# Side-chain changes in a minibinder against ribosomal protein bS6

The target is small ribosomal subunit protein bS6 from Bacteroidota: MDIKPKKFKNEYETTFILNPDLPEDGRKKAVDKIVQLIKDNDGTVHNLEHWGMRRLAYPIAKRNSGYYVFIEFNAYSEFIKRLERDFRYDEDIIRYLTVKLDKHALAFNKKRREQGFGMRKELKQ

The starting design is a 63-residue minibinder: GIKEIAKYLIDLADKKVKDPRIKDQLKFLVVIRFGGGDIFPFPDPDYIEYNKKRILKLIEENQ

The two are predicted to dock like this:
């Protein structure tokens, strides 16, 4: 008896910070691993932004610098547990936050992309 | 401005949120939504207000 709806995906964003000591090749491999993990679990990456090396204007927690990566994606909710477990045990990832997006957040993220804000490091060179 | 909103919310989370893990997550969320120099999340007034209200509610719920 198969009565549940066919799989239902949610919209997410995740921001994670890579160890600032990673060389460029190591950063690329770390990002590629996360993107492939999403794809291998039937997710779709809508947008990938490299925010680059950042030091925040004010301190938060013990770490406030590193290489920032931002991904907008859809995935099944079950996958989010796997993603966060993989983040937690990855020595190269020093912080992470994954947020489920409602309709309002999606609309704002779309508007943000359309105005070029995700390309900021290229625009501010 | 956006920088003042971020500082206010971070200071408020530090003061009111007791669980250290939730506090850290909320402060990082503020950074992502309002933070950090070159990465303005989007200076749309409705977006700013939406995120400010959402974060204030999360702080209140986690005192």
């Amino acid at each position: 008896m198969d009565i549940k709806p066919k799989k239902f995906k949610n919209e997410y964003e995740t921001t994670f910070i890579l160890n600032p000591d990673l060389p460029e090749d190591g950063r690329k491999k770390a990002v590629d691993k996360i993107v492939q993990l999403i794809k291998d679990n039937d997710g779709t990456v809508h947008n990938l932004e490299h925010w680059g090396m950042r030091r925040l204007a004010y301190p938060i927690a013990k770490r406030n610098s590193g290489y920032y990566v931002f991904i907008e994606f859809n995935a099944y909710s079950e996958f989010i547990k796997r993603l966060e477990r993989d983040f937690r045990y990855d020595e190269d990832i020093i912080r992470y936050l994954t947020v489920k997006l409602d309709k309002h957040a999606l609309a704002f993220n779309k508007k943000r992309r359309e105005q070029g804000f995700g390309m900021r490091k290229e625009l501010k060179q | 401005g956006i920088k003042e909103i971020a500082k206010y919310l971070i200071d408020l989370a530090d003061k009111k949120v007791k669980d250290p893990r939730i506090k850290d997550q909320l402060k990082f969320l503020v950074v992502i939504r309002f933070g950090g120099g070159d990465i303005f999340p989007f200076p749309d007034p409705d977006y700013i207000e939406y995120n400010k209200k959402r974060i204030l509610k999360l702080i209140e719920e986690n005192q």

The site on the target includes a strand surface bearing Glu13, Thr15, Trp51 and Leu97, a loop bearing Tyr58, and a helix bearing Phe108, Lys111 and Arg112. The binder's second helix lies on the strands, its third helix meets the target helix, and the loop connecting them runs across the site. All structures and binding effects described here are predicted by a model, and none is an experimental result.

## 1. Binder position 32

With valine in place of Ile32, the variant is level with the starting design by the score. Isoleucine packs on target Thr15 and Leu97 from the second helix. The shorter valine keeps Thr15 and exchanges Leu97 for Trp51, so either branched hydrophobic residue appears to serve. The starting design remains the running best.

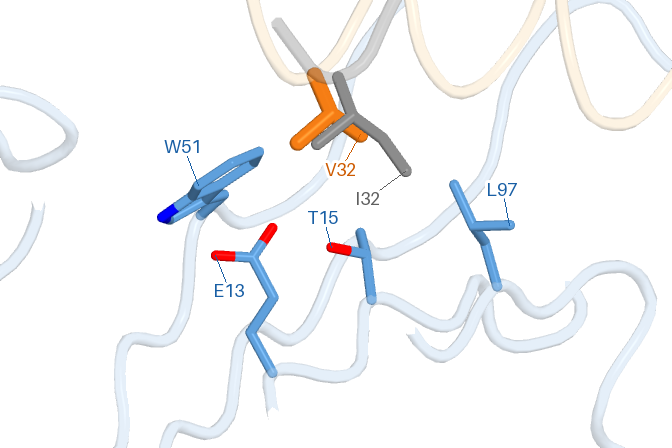
Valine in place of binder Ile32 near target Thr15, Trp51 and Leu97, with the old side chain gray, the new one orange and target residues blue. Throughout, dashed lines are the polar contacts of just the one model drawn; some don't hold up in repeat predictions, and the text doesn't count them.

## 2. Binder position 47

Histidine in place of Tyr47 is inferior by the score and is not kept. The tyrosine, in the third helix, rests against target Phe108, which histidine only grazes. The smaller, more polar ring probably covers this hydrophobic surface less well.

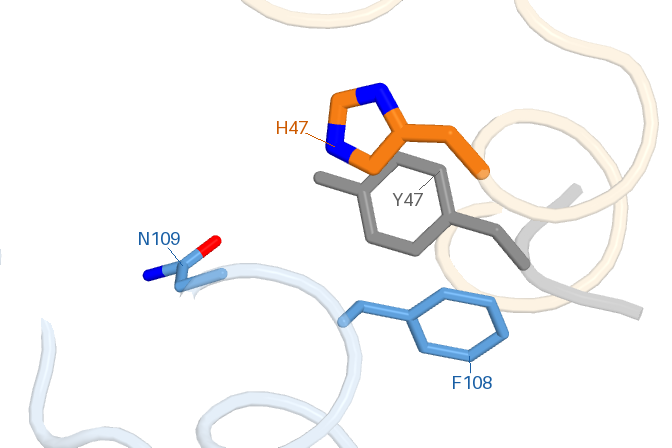
Histidine in place of binder Tyr47, with target Phe108 and Asn109.

## 3. Binder positions 30 and 42

Arginine in place of Val30, together with leucine in place of Phe42, gives a variant inferior by the score. Neither residue at position 30 makes a lasting target contact. In the loop, Phe42 packs on target Lys111, Arg112 and Phe117, whereas leucine loses Arg112. The binder also shifts, and its first helix leaves target Tyr58. Either change could be responsible, and both are dropped.

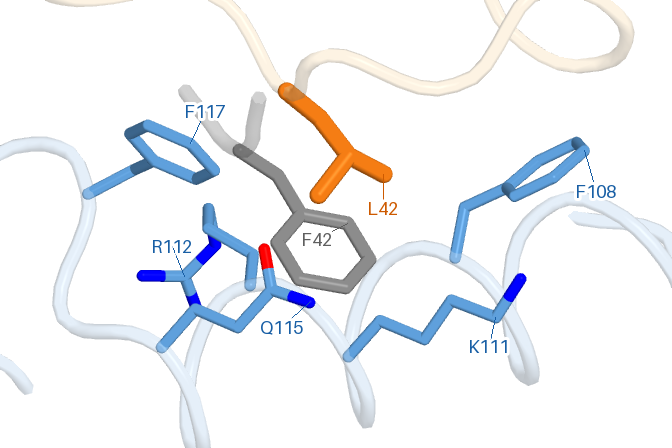
Leucine in place of binder Phe42, with target Lys111, Arg112 and Phe117.

## 4. Binder position 6

The score is essentially unchanged by isoleucine in place of Ala6. Both side chains pack on target Tyr58 from the first helix. Elsewhere, binder Phe28 gains target Leu56 while binder Ile32 loses target Leu97. The added bulk brings no evident benefit, and alanine stays.

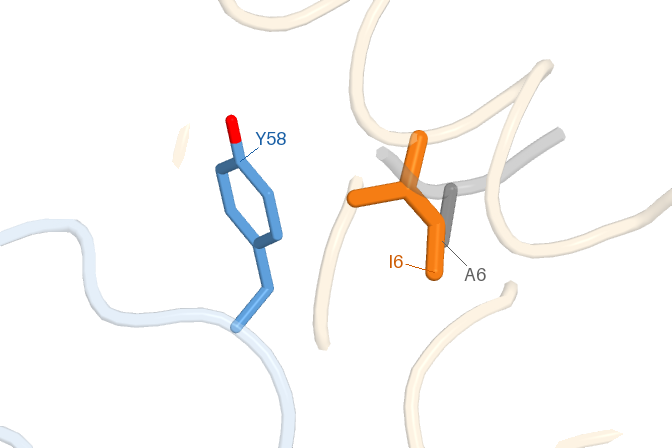
Isoleucine in place of binder Ala6, with target Tyr58.

## 5. Binder position 10

Arginine in place of Ile10 is superior by the score. The isoleucine packs on target Tyr58, but the arginine has no settled partner. Instead, the binder moves, giving up contacts with target Leu56, Tyr58 and Ile60. Binder Asp38, in the loop, now packs on target Arg54 and hydrogen-bonds to the backbone of target Arg55, including one bond from backbone to backbone. The gain plausibly comes from this reseating of the loop. This variant becomes the running best.

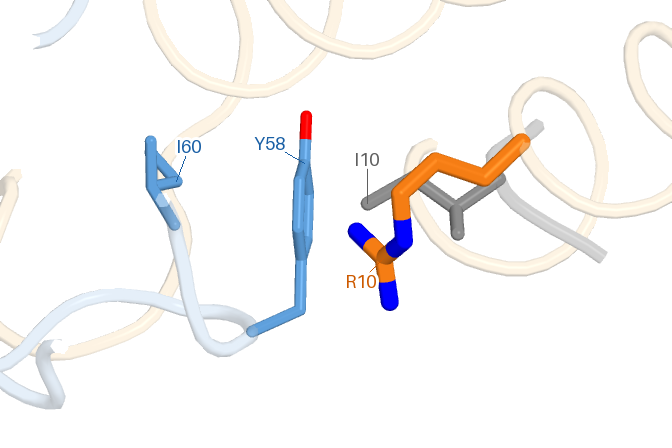
Arginine in place of binder Ile10, with target Tyr58 and Ile60.

## 6. Binder position 33

Histidine in place of Arg33 proves inferior to the running best by the score. From the second helix, arginine forms a salt bridge with target Glu13. Histidine, shorter and usually uncharged, hardly reaches it. The lost charge pair is the likely cost, and arginine is retained.

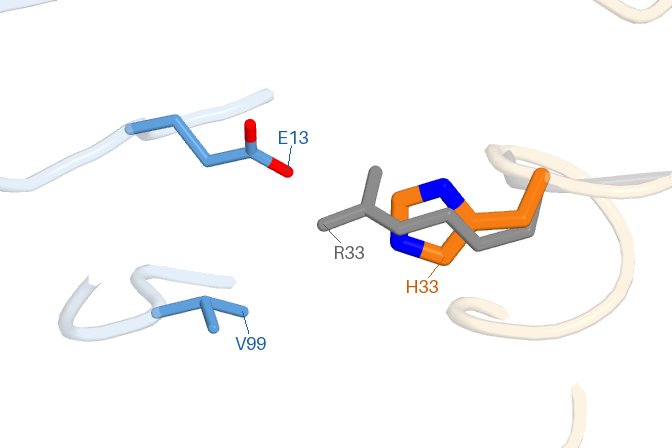
Histidine in place of binder Arg33, with target Glu13 and Val99.

## 7. Binder positions 32 and 41

This variant has lysine in place of Ile32 and isoleucine in place of Pro41, and it is far inferior by the score. Lysine gives up target Leu97 but forms a salt bridge with Glu13, hydrogen-bonds to Thr15 and packs on Trp51 and Phe70. Proline only brushes target Phe117, while Ile41 makes a backbone hydrogen bond to target Arg120.

Nearby, however, binder Phe42 loses target Lys111 and Arg112, and binder Pro43 loses Phe117. A partly buried charge or a disturbed loop may outweigh the new bonds, but the pair does not separate these causes. Neither change is kept.

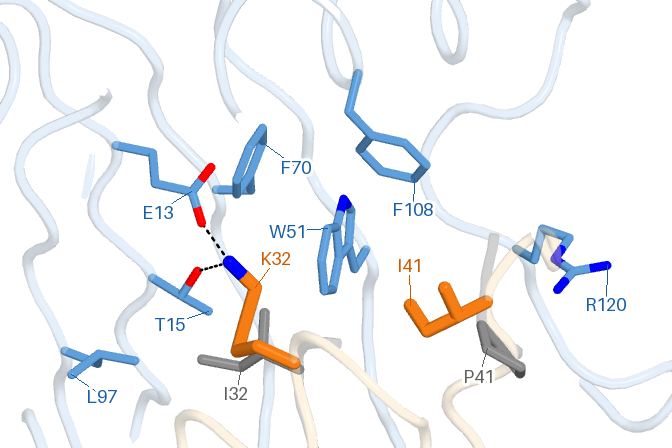
Lysine in place of binder Ile32 and isoleucine in place of Pro41, with target Glu13, Thr15, Trp51, Leu97 and Arg120.

## 8. Binder position 31

Glutamate in place of Val31 leaves the score about where it was. Valine, in the second helix, lies at the fringe of target Ala57, Tyr58 and Tyr68. Glutamate packs on Ala57 and forms a salt bridge with target Arg95, which may only repay the cost of removing water from the charges. Valine stays.

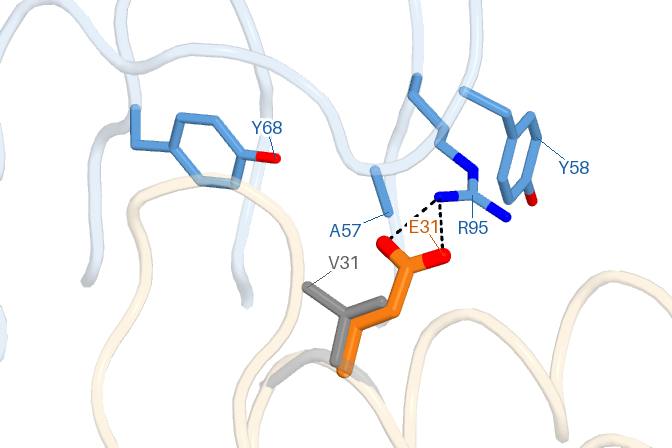
Glutamate in place of binder Val31, with target Ala57, Tyr58 and Arg95.

## 9. Binder positions 33 and 36

Combining glycine in place of Arg33 with aspartate in place of Gly36 yields a variant far inferior by the score. The salt bridge to target Glu13 disappears. In the loop, aspartate packs on target Ala57, which Gly36 scarcely meets. Binder Ile32 also loses target Leu97, and binder Asp38 loses its backbone-to-backbone bond with target Arg55. The missing arginine probably contributes, as in variant 6, but its share is unknown. Both changes are discarded.

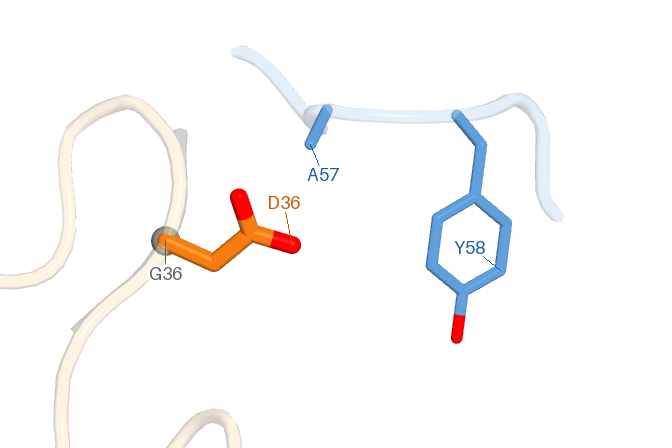
Aspartate in place of binder Gly36, with target Ala57 and Tyr58.

## 10. Binder position 47

By the score, glutamate in place of Tyr47 is far inferior to the running best. Like tyrosine, it packs on target Phe108, and it adds a salt bridge with target Arg112. Yet binder Asp38 loses its packing on target Arg54 and its hydrogen bonds to the Arg55 backbone. The local gain seems to come at the expense of the loop in this sequence, and the change is not adopted.

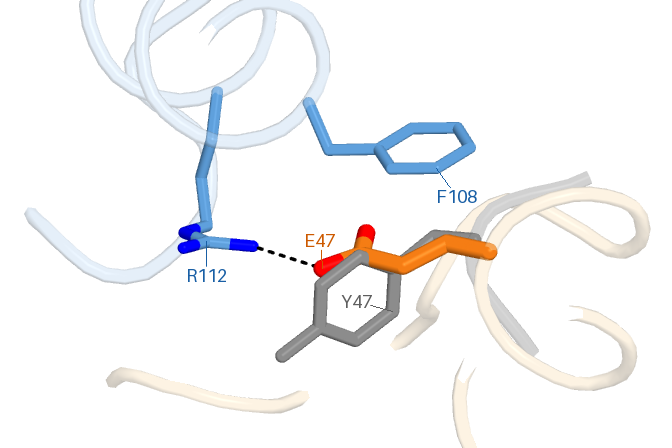
Glutamate in place of binder Tyr47, with target Phe108 and Arg112.

## 11. Binder positions 32 and 47

Tyrosine in place of Ile32 and methionine in place of Tyr47 are together far inferior by the score. The original residues pack on target Thr15 and Leu97 and on target Phe108, respectively. The variant cannot be placed reliably on the target, so no new contacts can be read. Crowding by the ring at position 32 is only a conjecture, and the running best stands.

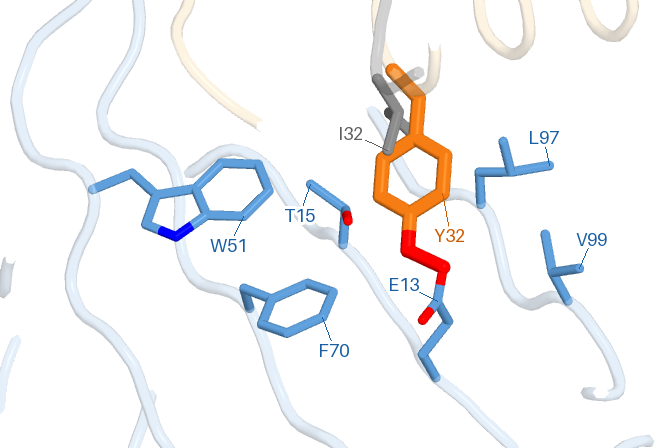
Tyrosine in place of binder Ile32, with target Thr15, Trp51, Phe70 and Leu97.

## 12. Binder position 41

A variant with methionine in place of Pro41 is inferior by the score. Proline's light touch on target Phe117 gives way to no consistent contact, a small difference that hardly explains the result. Proline restricts backbone rotation and may help shape the loop. It is retained.

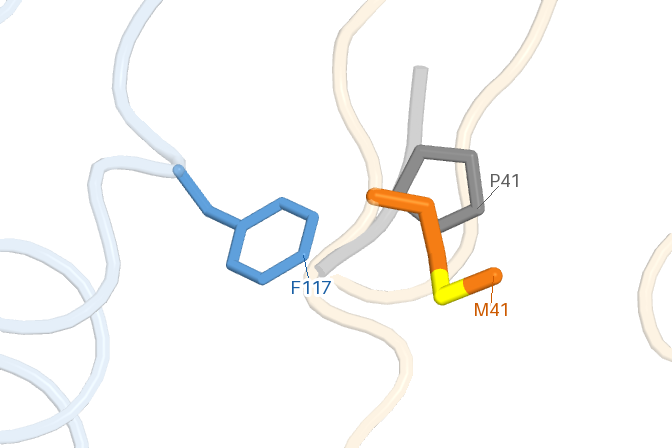
Methionine in place of binder Pro41, with target Phe117.

## 13. Binder position 27

Tryptophan in place of Lys27 is on a par with the running best by the score. Lysine, in the second helix, just reaches target Tyr58, and tryptophan packs against it. As in variant 4, a larger hydrophobic group here appears to add little. Lysine stays.

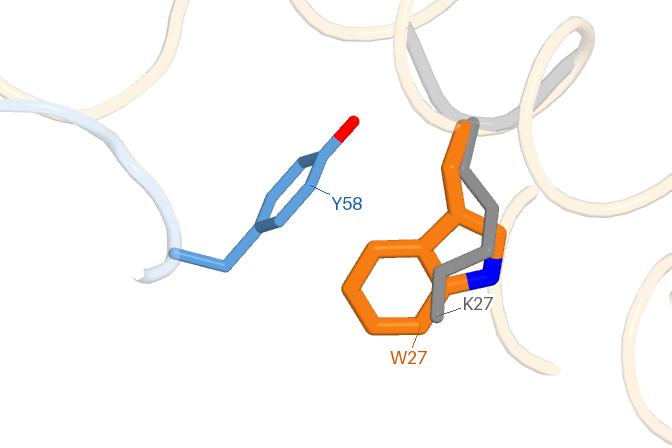
Tryptophan in place of binder Lys27, with target Tyr58.

## 14. Binder position 41

Arginine in place of Pro41 is inferior by the score and is set aside. It skims target Phe117, as proline does, and also Met119, so the contacts offer little explanation. That both methionine and arginine fall short supports a role for proline in loop shape.

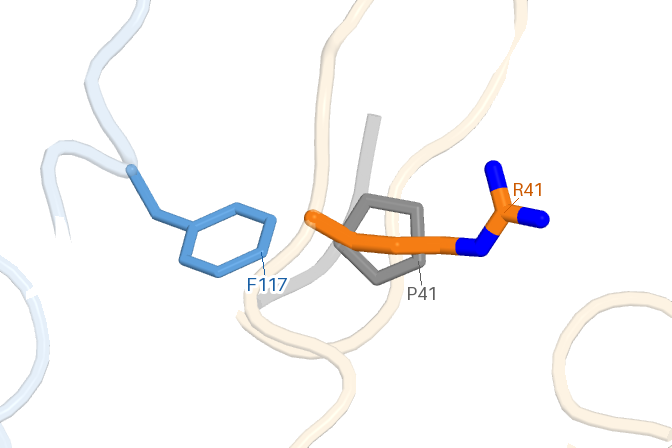
Arginine in place of binder Pro41, with target Phe117.

## 15. Binder position 44

With glutamine in place of Asp44, the design is far inferior by the score. The loop aspartate packs on target Lys111 and forms a salt bridge with it, whereas neutral glutamine lies against target Phe117. The binder shifts, and its Asp38 loses the packing and backbone bonds at target Arg54 and Arg55. The charge pair probably helps position the whole loop, and aspartate is kept.

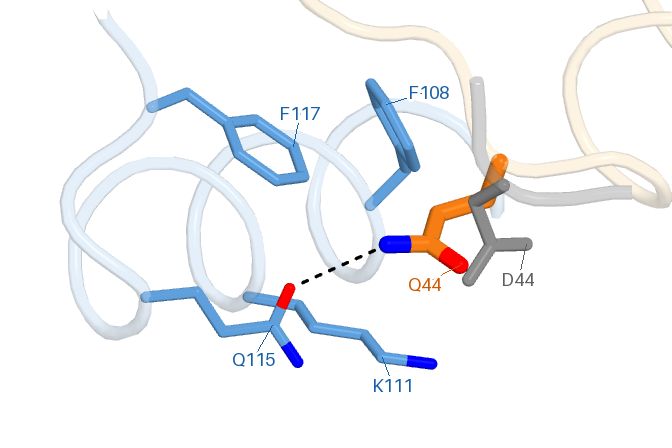
Glutamine in place of binder Asp44, with target Lys111 and Phe117.

## 16. Binder position 39

Phenylalanine in place of Ile39 makes the design inferior by the score. Isoleucine packs from the loop onto target Trp51, Arg54 and Tyr68. Phenylalanine keeps only Trp51 of these and picks up Met119, while binder Asp38 loses a salt bridge with target Arg55. The rigid ring may fit this space poorly, and it is not carried forward.

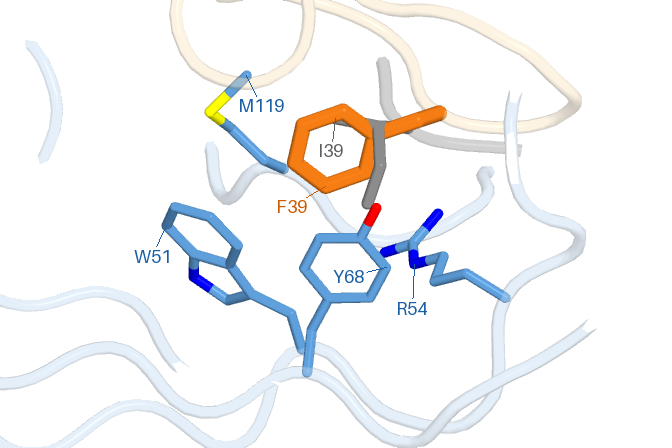
Phenylalanine in place of binder Ile39, with target Trp51, Arg54, Tyr68 and Met119.

## 17. Binder position 39

Leucine in place of Ile39 makes the design superior by the score. It retains isoleucine's packing on target Trp51 and Tyr68, though not on Arg54, so added contacts do not explain the gain. Leucine branches farther from the backbone and may sit more comfortably against the two rings. The variant, carrying Arg10 and Leu39, becomes the running best.

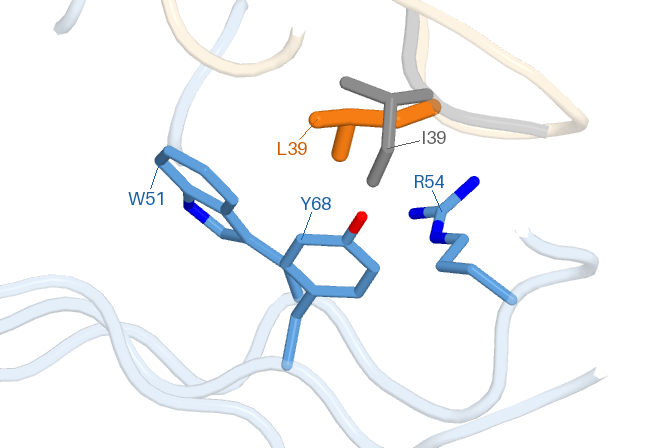
Leucine in place of binder Ile39, with target Trp51, Arg54 and Tyr68.

## 18. Binder positions 40 and 47

Glutamate in place of Phe40, paired with glutamate in place of Tyr47, is superior by the score. In the running best, Phe40 has no stable partner. Glu40 forms a salt bridge with target Arg54 and meets target Arg120 through packing and a backbone hydrogen bond. Glu47 preserves the packing on target Phe108 and pairs with target Arg112. Binder Phe42 moves from target Lys111, Gln115 and Phe117 to Trp51 and Arg120.

Glu47 alone is far inferior in variant 10, so its effect may depend on context. Glu40 could secure the loop, but it is never tested alone, and Leu39 is now present too. Both glutamates enter the running best.

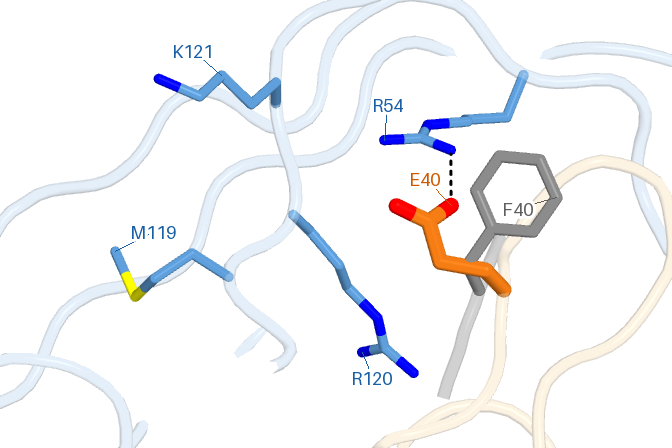
Glutamate in place of binder Phe40, with target Arg54 and Arg120.

## 19. Binder position 39

The variant with glutamate in place of Leu39 is far inferior by the score. In the running best, leucine packs on target Trp51, Arg54, Tyr68 and Arg120. Glutamate leaves all four and only grazes target Lys121 and Lys124, while binder Asp38 loses backbone bonds to target Arg54 and Arg55. Despite the surrounding positive charge, this position appears to need a hydrophobic side chain. Leucine stays.

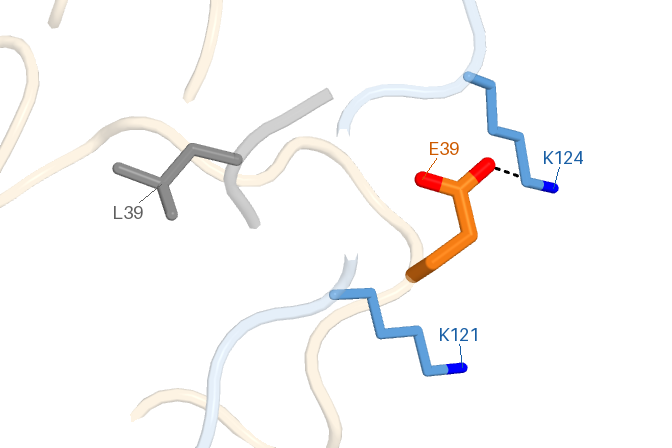
Glutamate in place of binder Leu39, with target Lys121 and Lys124 and the old binder laid onto the new pose.

## The resulting design and what the predictions favor

The overall best is variant 18: GIKEIAKYLRDLADKKVKDPRIKDQLKFLVVIRFGGGDLEPFPDPDEIEYNKKRILKLIEENQ

It carries Arg10, Leu39, Glu40 and Glu47. By the score it is far superior to the starting design, and its interface is predicted with confidence.

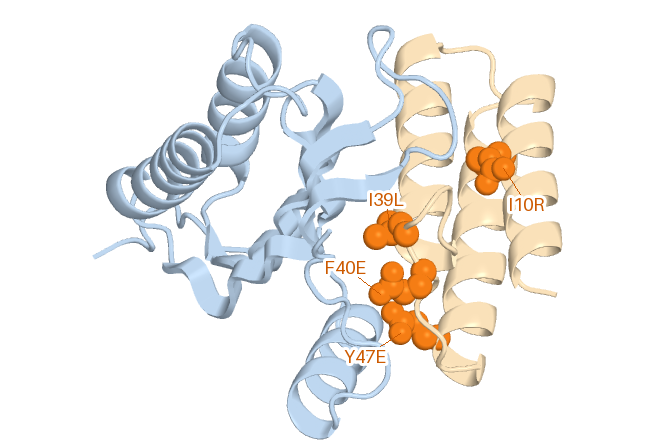
The final complex, with the target pale blue, the binder pale orange and side chains that differ from the start as orange spheres.

The predictions favor a hydrophobic core with well-placed charges around it. On the target's strands, binder Phe28 covers Ile17, Tyr68 and Leu97, although this phenylalanine is never varied. Binder position 32 accepts isoleucine or valine, and position 39 does best with leucine against target Trp51 and Tyr68. Binder Asp46, Glu47 and Tyr50 pack on target Phe108.

Among the charges, the predictions favor binder Arg33 opposite target Glu13 and binder Asp44 opposite target Lys111. Binder Glu40 and Glu47, facing target Arg54 and Arg112, are supported only as a pair. The loop does best with Pro41 retained and Asp38 bonded to the backbone of target Arg55, a contact reduced or lost in several of the poorest variants.

The changes to avoid are an aromatic or acidic residue at binder position 39, removal of the charges at 33 or 44, and replacement of Pro41. Lysine and tyrosine at 32 are suspect, though tested only alongside other changes. Extra bulk against target Tyr58 brings no predicted benefit, and a new salt bridge appears worthwhile only if the loop stays seated.